Substitutions in a minibinder modelled against a Bacillales ABM domain-containing protein

Target sequence: MFIIHAEFQVQVEKEQAFLEEIHPLITASRAESGNVSYDLLKDIEKENLYTMVEVWQDMNAVESHNKSDHFTSFSSRAAEYLAGPLNVKIYEGNERIK

Starting minibinder, 91 residues: HESLEEELERERKKEFRKIKKEFKEGLEELEEILNRADDDELEEINEEMIILFSEPQTKAINIGGIKEEFKELIKLFDFYYNKLKEKMARQ

Predicted starting complex, target first:
């Protein structure tokens, strides 16, 4: 399985618009056959810091996601909401307890 | 006489061309490996090529890339990735 952490530093005044824009991305990504999970998490201590935590079955699922209309559409508008650079980390692993 | 907005857009497009060029160079390096690879190496190259694709997309996001530019990255990726998929299909 592949785990992706995408960190968004969201402009304070644009948080609501960001959440509205990213919601269709979340819904469509969860509908992809290779998606295990797709969850947007808010940092409880750092204002307007969000992390998308993604789990994909394999790299073919990641490839399909990166080429999707919902990913491309969000990506082309993401900079409008960001206060700093997007940070992305990719891990490979398996769930140990299950 | 170019406005500030036109100058910033020109510089942004220049940065995108640099991102695309570096991505193409990485894909060409993987293609050279693919041409010499045995069947055991094909899956490793597949993973490396897909991982390589994530970097230019992140960079394009960070410079405010437009939808057409993301489509250019996909088209560039598909050109090299299809060669890999054809070789894998011969197994």
């Amino acid at each position: 399985m592949f785990i992706i952490h995408a960190e968004f530093q969201v402009q304070v005044e644009k948080e609501q618009a960001f959440l509205e824009e990213i919601h269709p991305l979340i819904t469509a990504s969860r509908a992809e056959s290779g998606n295990v999970s797709y969850d947007l998490l808010k940092d409880i201590e750092k204002e307007n810091l969000y992390t998308m935590v993604e789990v994909w079955q394999d790299m073919n699922a990641v490839e399909s996601h990166n080429k999707s209309d919902h990913f491309t559409s969000f990506s082309s508008r993401a900079a409008e909401y960001l206060a700093g650079p997007l940070n992305v980390k990719i891990y490979e692993g398996n769930e140990r307890i299950k | 006489h170019e406005s500030l907005e036109e100058e910033l857009e020109r510089e942004r497009k220049k940065e995108f061309r640099k991102i695309k060029k570096e991505f193409k160079e990485g894909l060409e390096e993987l293609e050279e490996i693919l041409n010499r690879a045995d069947d055991d190496e094909l899956e490793e190259i597949n993973e490396e090529m897909i991982i390589l694709f994530s970097e230019p997309q992140t960079k394009a996001i960070n410079i405010g890339g437009i939808k057409e530019e993301f489509k250019e990255l996909i088209k560039l990726f598909d050109f090299y990735y299809n060669k890999l998929k054809e070789k894998m299909a011969r197994q």

The site is largely helical, running from target Met59 to Ala79, and is bordered by a loop bearing Pro85 and Leu86 and by strand residues Phe2, Val88, Ile90 and Glu92. The binder's second helix lies across Met59, Asn66 and Leu86, while its third meets Glu63, Lys67 and the stretch from Thr72 to Ser76. All structures and outcomes here are predicted by computation, and none has been measured. Each variant is built on and compared with the current lead, initially the starting design.

Variant 1 combines E47K and I61V and is computed to be strongly unfavorable. In the lead, binder Glu47 rests on target Met59 near the like-charged Glu92, and Ile61 packs against target Ser75 and Leu86. The variant has no reliable predicted pose, so contacts cannot show which substitution is responsible.

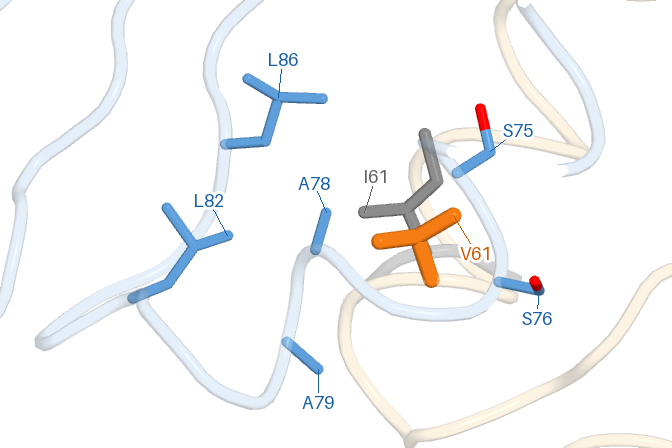
I61V laid onto the earlier pose near target Ser75 and Leu86, with the old side chain gray, the new one orange and target residues blue. Only one of the repeated predictions is pictured each time, with dashes for its possible hydrogen bonds; the text counts only contacts that most of the models share.

Variant 2, with I51F and I61Y, is also computed to be highly unfavorable. Aromatic rings replace the isoleucines that meet target Met59 (position 51) and Ser75 and Leu86 (position 61). Crowding is plausible, but the model cannot place this binder with confidence.

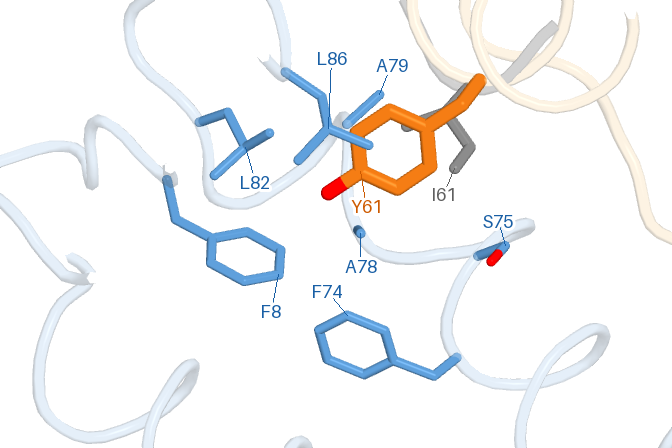
I61Y with target Phe74, Ser75, Leu82 and Leu86.

In variant 3, I61L alone is computed to be very unfavorable. Leucine keeps the contacts with target Ser75 and Leu86 and adds Ala78, so lost contacts do not explain the result. The position may prefer a side chain branched at the beta carbon.

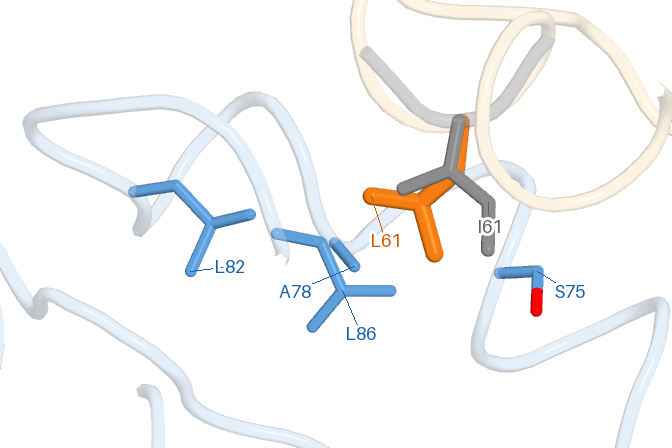
I61L with target Ser75, Ala78 and Leu86.

G64A, in variant 4, is computed to be strongly unfavorable. Binder Gly64 sits in a loop and only grazes target Ala79, and with alanine no dependable pose emerges. The loop may need a backbone conformation that glycine adopts more easily.

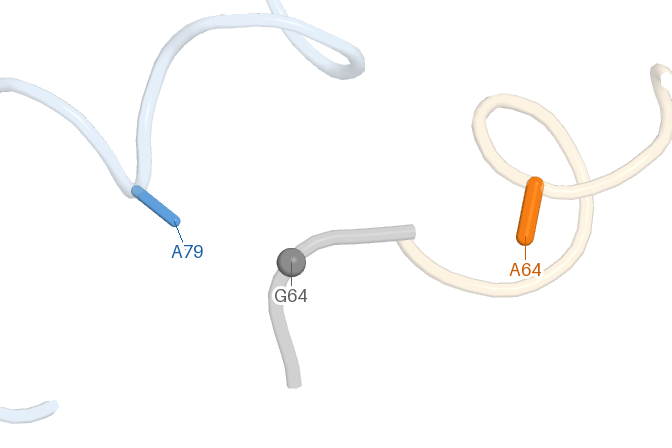
G64A laid onto the earlier pose beside target Ala79.

For variant 5, E47D with F53T, the computed effect is heavily unfavorable. Aspartate shortens the side chain that reaches target Met59 while keeping its negative charge, and threonine removes the ring lying on target Asn66 and Lys67. The placement becomes uncertain, and either change could contribute.

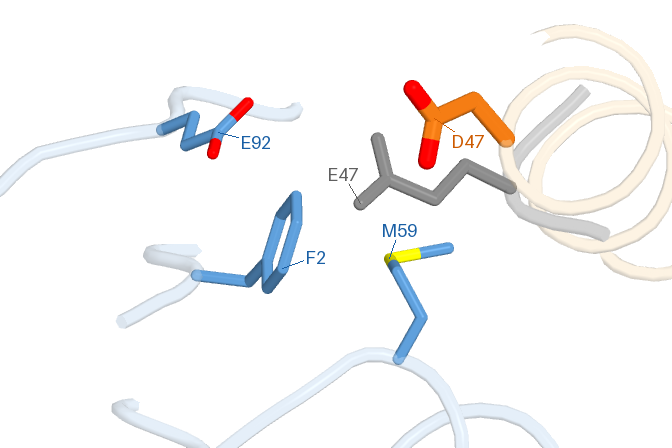
E47D laid onto the earlier pose near target Phe2, Met59 and Glu92.

Variant 6 pairs N46R with I50L and is computed to be strongly unfavorable. The binder settles in a different pose. Position 46, formerly just brushing target Asn60, now hydrogen-bonds to the backbone of Leu82, and position 50 leaves target Met59 and Glu63 for Ala79, Leu82, Gly84 and Pro85. These new contacts apparently do not compensate for the original arrangement.

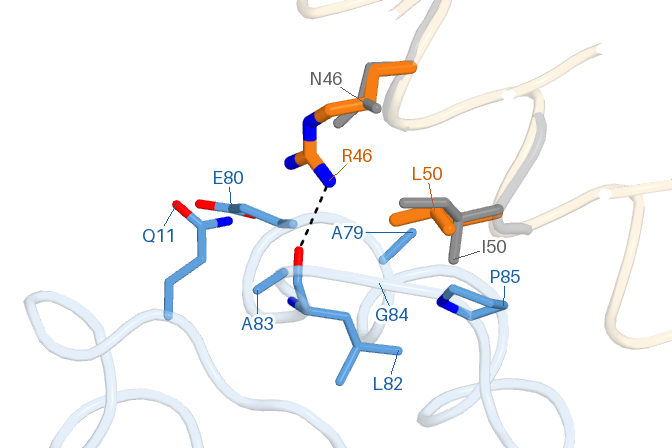
N46R and I50L near target Ala79, Leu82 and Pro85, with the old binder laid onto the new pose.

Together, F53Y and N62Q in variant 7 are computed to be very unfavorable, and no convincing pose is found. Tyrosine adds a hydroxyl to the ring facing target Asn66 and Lys67. Binder Asn62 packs on target Pro85 and Leu86 and hydrogen-bonds to the Leu86 backbone, a geometry that the longer glutamine may fail to reproduce.

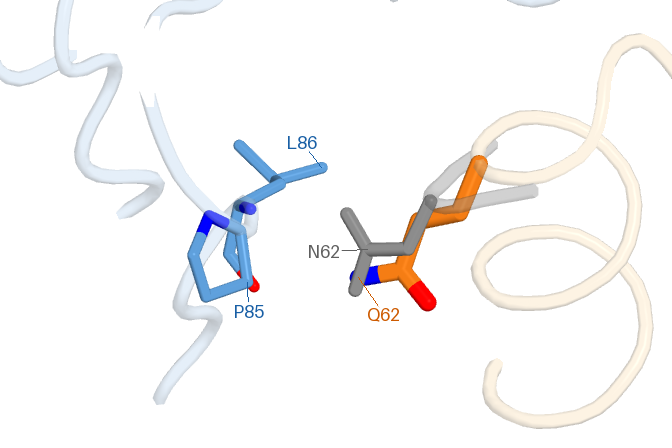
N62Q laid onto the earlier pose beside target Pro85 and Leu86.

Variant 8 combines S54I and I61V and is computed to be strongly favorable. Binder Ser54 gives up a hydrogen bond to target Asn66, and the isoleucine lightly touches Val62, Asn66, Val88 and Ile90. Val61 retains the packing on target Ser75 and Leu86. A nonpolar side chain may suit the mostly hydrophobic surroundings of position 54, although such light contacts hardly explain so large a gain, and this comparison does not separate the substitutions. Both are carried forward in the new lead.

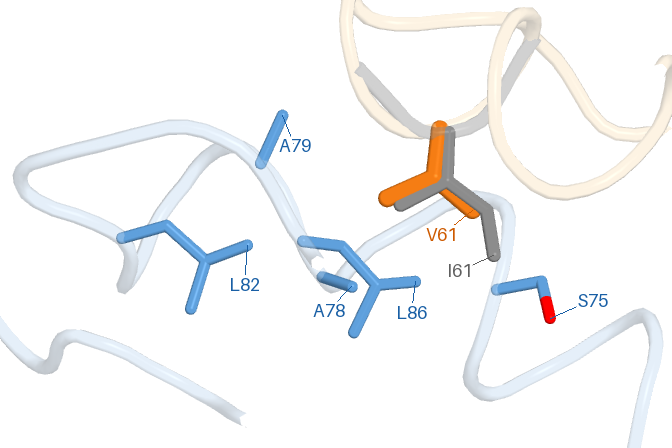
I61V with target Ser75, Ala78 and Leu86.

Against this lead, variant 9, N62F with K67S, is computed to be highly unfavorable. Phenylalanine has no side-chain group to hydrogen-bond with the target Leu86 backbone. Serine lacks the reach and charge of binder Lys67, which forms a salt bridge with target Asp69 and a hydrogen bond with Ser73. The resulting pose is unreliable.

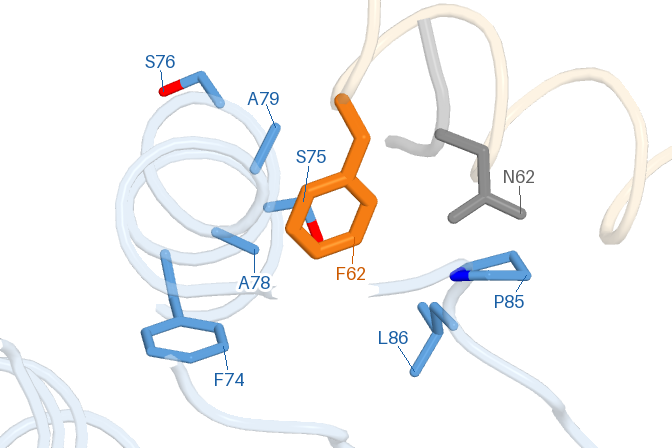
N62F laid onto the earlier pose near target Ala79, Pro85 and Leu86.

I50M and I74M make up variant 10, whose computed effect is strongly unfavorable. Met50 keeps target Met59 and Val62 but trades Glu63 for Phe2 and Ile90, while Met74 adds target Asn66 to its contact with Lys67. Other packing shifts too: binder Glu47 and Ile51 lose target Met59, and Phe53 loses target Lys67, whereas binder Glu47, Ile54 and Phe77 gain Glu92, Val88 and Met59, respectively. The flexible methionines may reach further at the expense of their neighbors' fit.

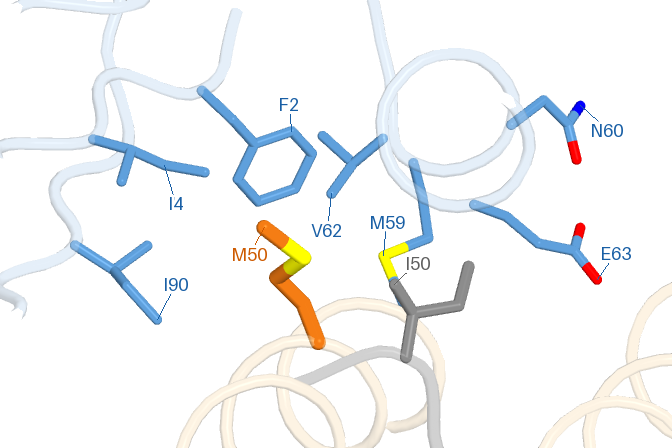
I50M with target Phe2, Met59, Val62, Glu63 and Ile90.

Variant 11 carries only K67M and is computed to be very unfavorable. The salt bridge to target Asp69 and the hydrogen bond to Ser73 disappear, and methionine finds no stable partner. Binder Thr58 also loses its packing on target Val88. Since methionine is similar in length to lysine, the charged amino group is probably what matters.

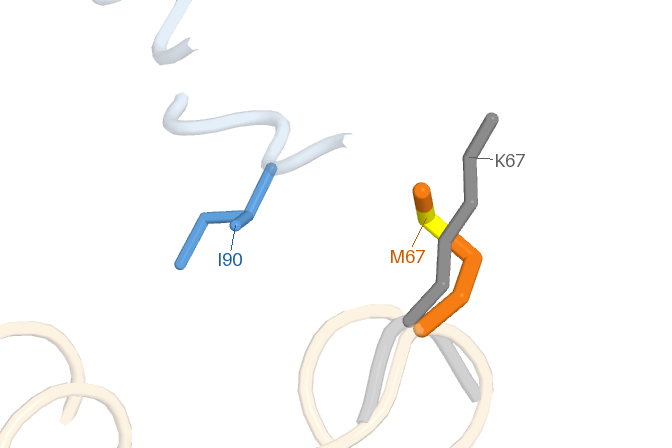
K67M with target Ile90, the old binder laid onto the new pose.

Variant 12, N62F with F70S, is computed to be heavily unfavorable and cannot be confidently positioned. It removes both the amide that bonds to the target Leu86 backbone and the ring that covers target Thr72, Ser75 and Ser76. Their separate costs are unresolved.

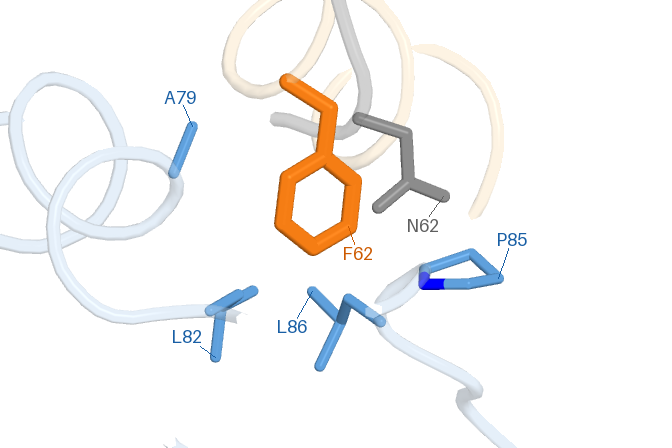
N62F laid onto the earlier pose near target Leu82, Pro85 and Leu86.

The computed outcome for variant 13, N62S with I74M, is strongly unfavorable, again without a trustworthy pose. Serine may be too short to bond to the target Leu86 backbone, while methionine replaces the isoleucine resting on target Lys67. Larger and smaller replacements for Asn62 have fared alike, though always alongside another substitution.

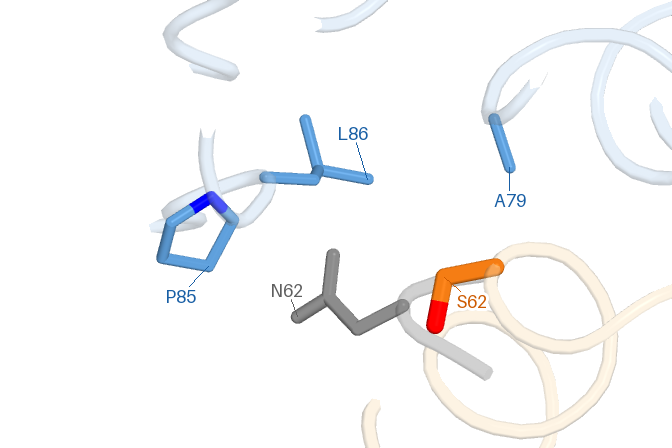
N62S laid onto the earlier pose near target Ala79, Pro85 and Leu86.

F70L, in variant 14, is computed to be roughly neutral. Leucine keeps the contact with target Ser75 but gives up Thr72 and Ser76, suggesting that a moderately large nonpolar side chain suffices here. The current lead stays, with Phe70.

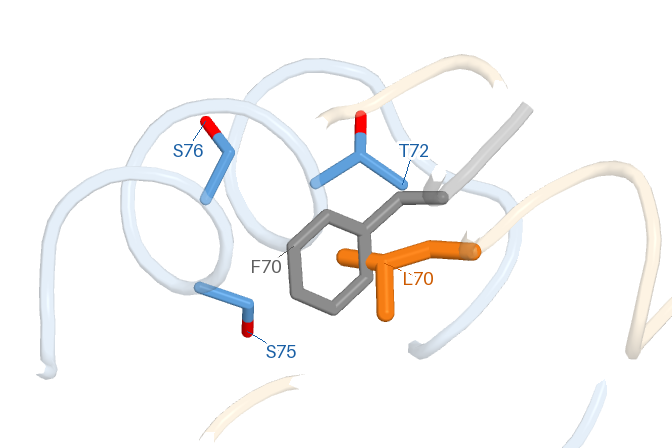
F70L with target Thr72, Ser75 and Ser76.

In variant 15, F53H is computed to be highly unfavorable. Binder Phe53 lies against target Asn66 and Lys67, and histidine yields no well-defined pose. Those residues are polar, but they can offer the carbon portions of their side chains for packing, which may suit phenylalanine better than a smaller, more polar ring.

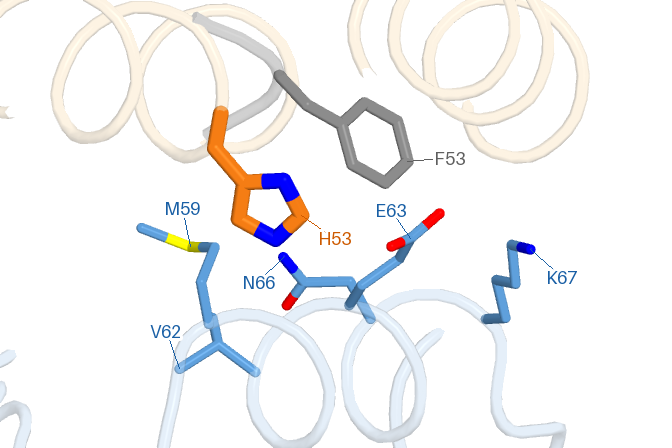
F53H with target Met59, Glu63, Asn66 and Lys67.

Variant 16 introduces E47K and is computed to be favorable. Lysine preserves the packing on target Met59, adds Phe2 and turns the like-charge approach to Glu92 into a salt bridge, a likely source of the gain. It is carried forward in the new lead. This design differs from variant 1 only by S54I, which suggests that the charge reversal and Val61 work together only with support from position 54.

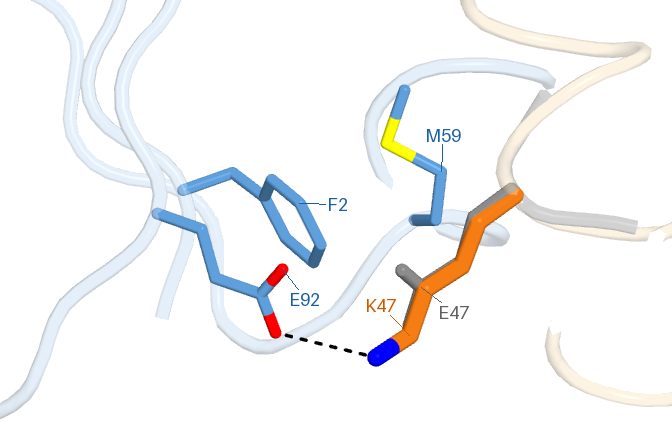
E47K with target Phe2, Met59 and Glu92.

Variant 17, N46R alone, is computed to be strongly unfavorable. The hydrogen bond from binder Asn46 to target Asn60 gives way to one from arginine to the Leu82 backbone, and the pose changes. This echoes variant 6 and suggests that the long, charged side chain is enough to displace the binder.

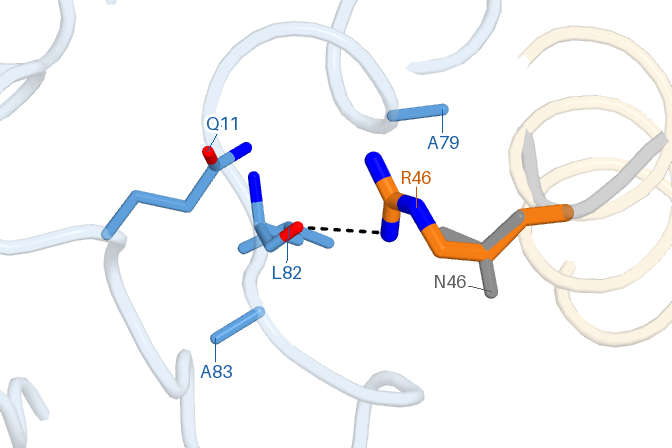
N46R near target Ala79, Leu82 and Ala83, with the old binder laid onto the new pose.

The best design overall is variant 16, which carries E47K, S54I and I61V. It has a confidently predicted interface and is computed to be far more favorable than the start.

Final sequence: HESLEEELERERKKEFRKIKKEFKEGLEELEEILNRADDDELEEINKEMIILFIEPQTKAVNIGGIKEEFKELIKLFDFYYNKLKEKMARQ

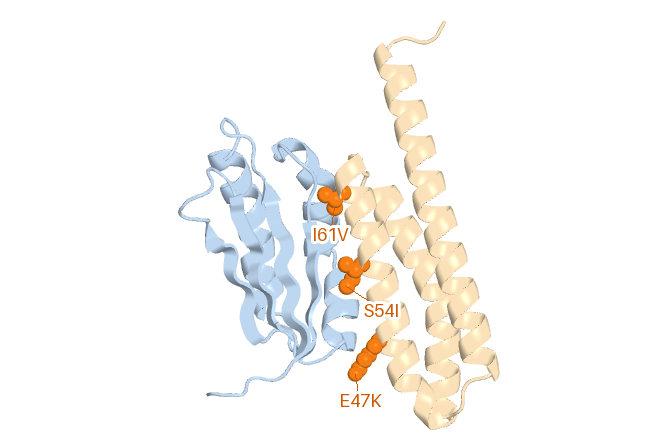
The final complex, with the target pale blue, the binder pale orange and side chains that differ from the start as orange spheres.

Against this target, the predictions favor a nonpolar stripe along the binder's second helix: Ile50 and Ile51 on target Met59, Phe53 on Asn66 and Lys67, Ile54 on Val88, and a compact, beta-branched residue at 61 on Ser75 and Leu86. They favor lysines at binder positions 47 and 67, facing target Glu92 and Asp69, with the gain at 47 seen in the presence of Ile54 and Val61. Short amides are retained at 46 and 62, bonding to target Asn60 and the Leu86 backbone. Binder Gln57, Asp78 and Tyr81 add polar links to target Asn66, Lys67 and Asn60/Glu63, respectively, but were never varied. Position 70 accepts phenylalanine or leucine.

The predictions argue against arginine at binder position 46, histidine at 53, leucine at 61, alanine in place of Gly64 and an uncharged residue at 67. Replacing Ile50, Ile51, Asn62 or Ile74 also appears risky, although that evidence comes only from paired substitutions.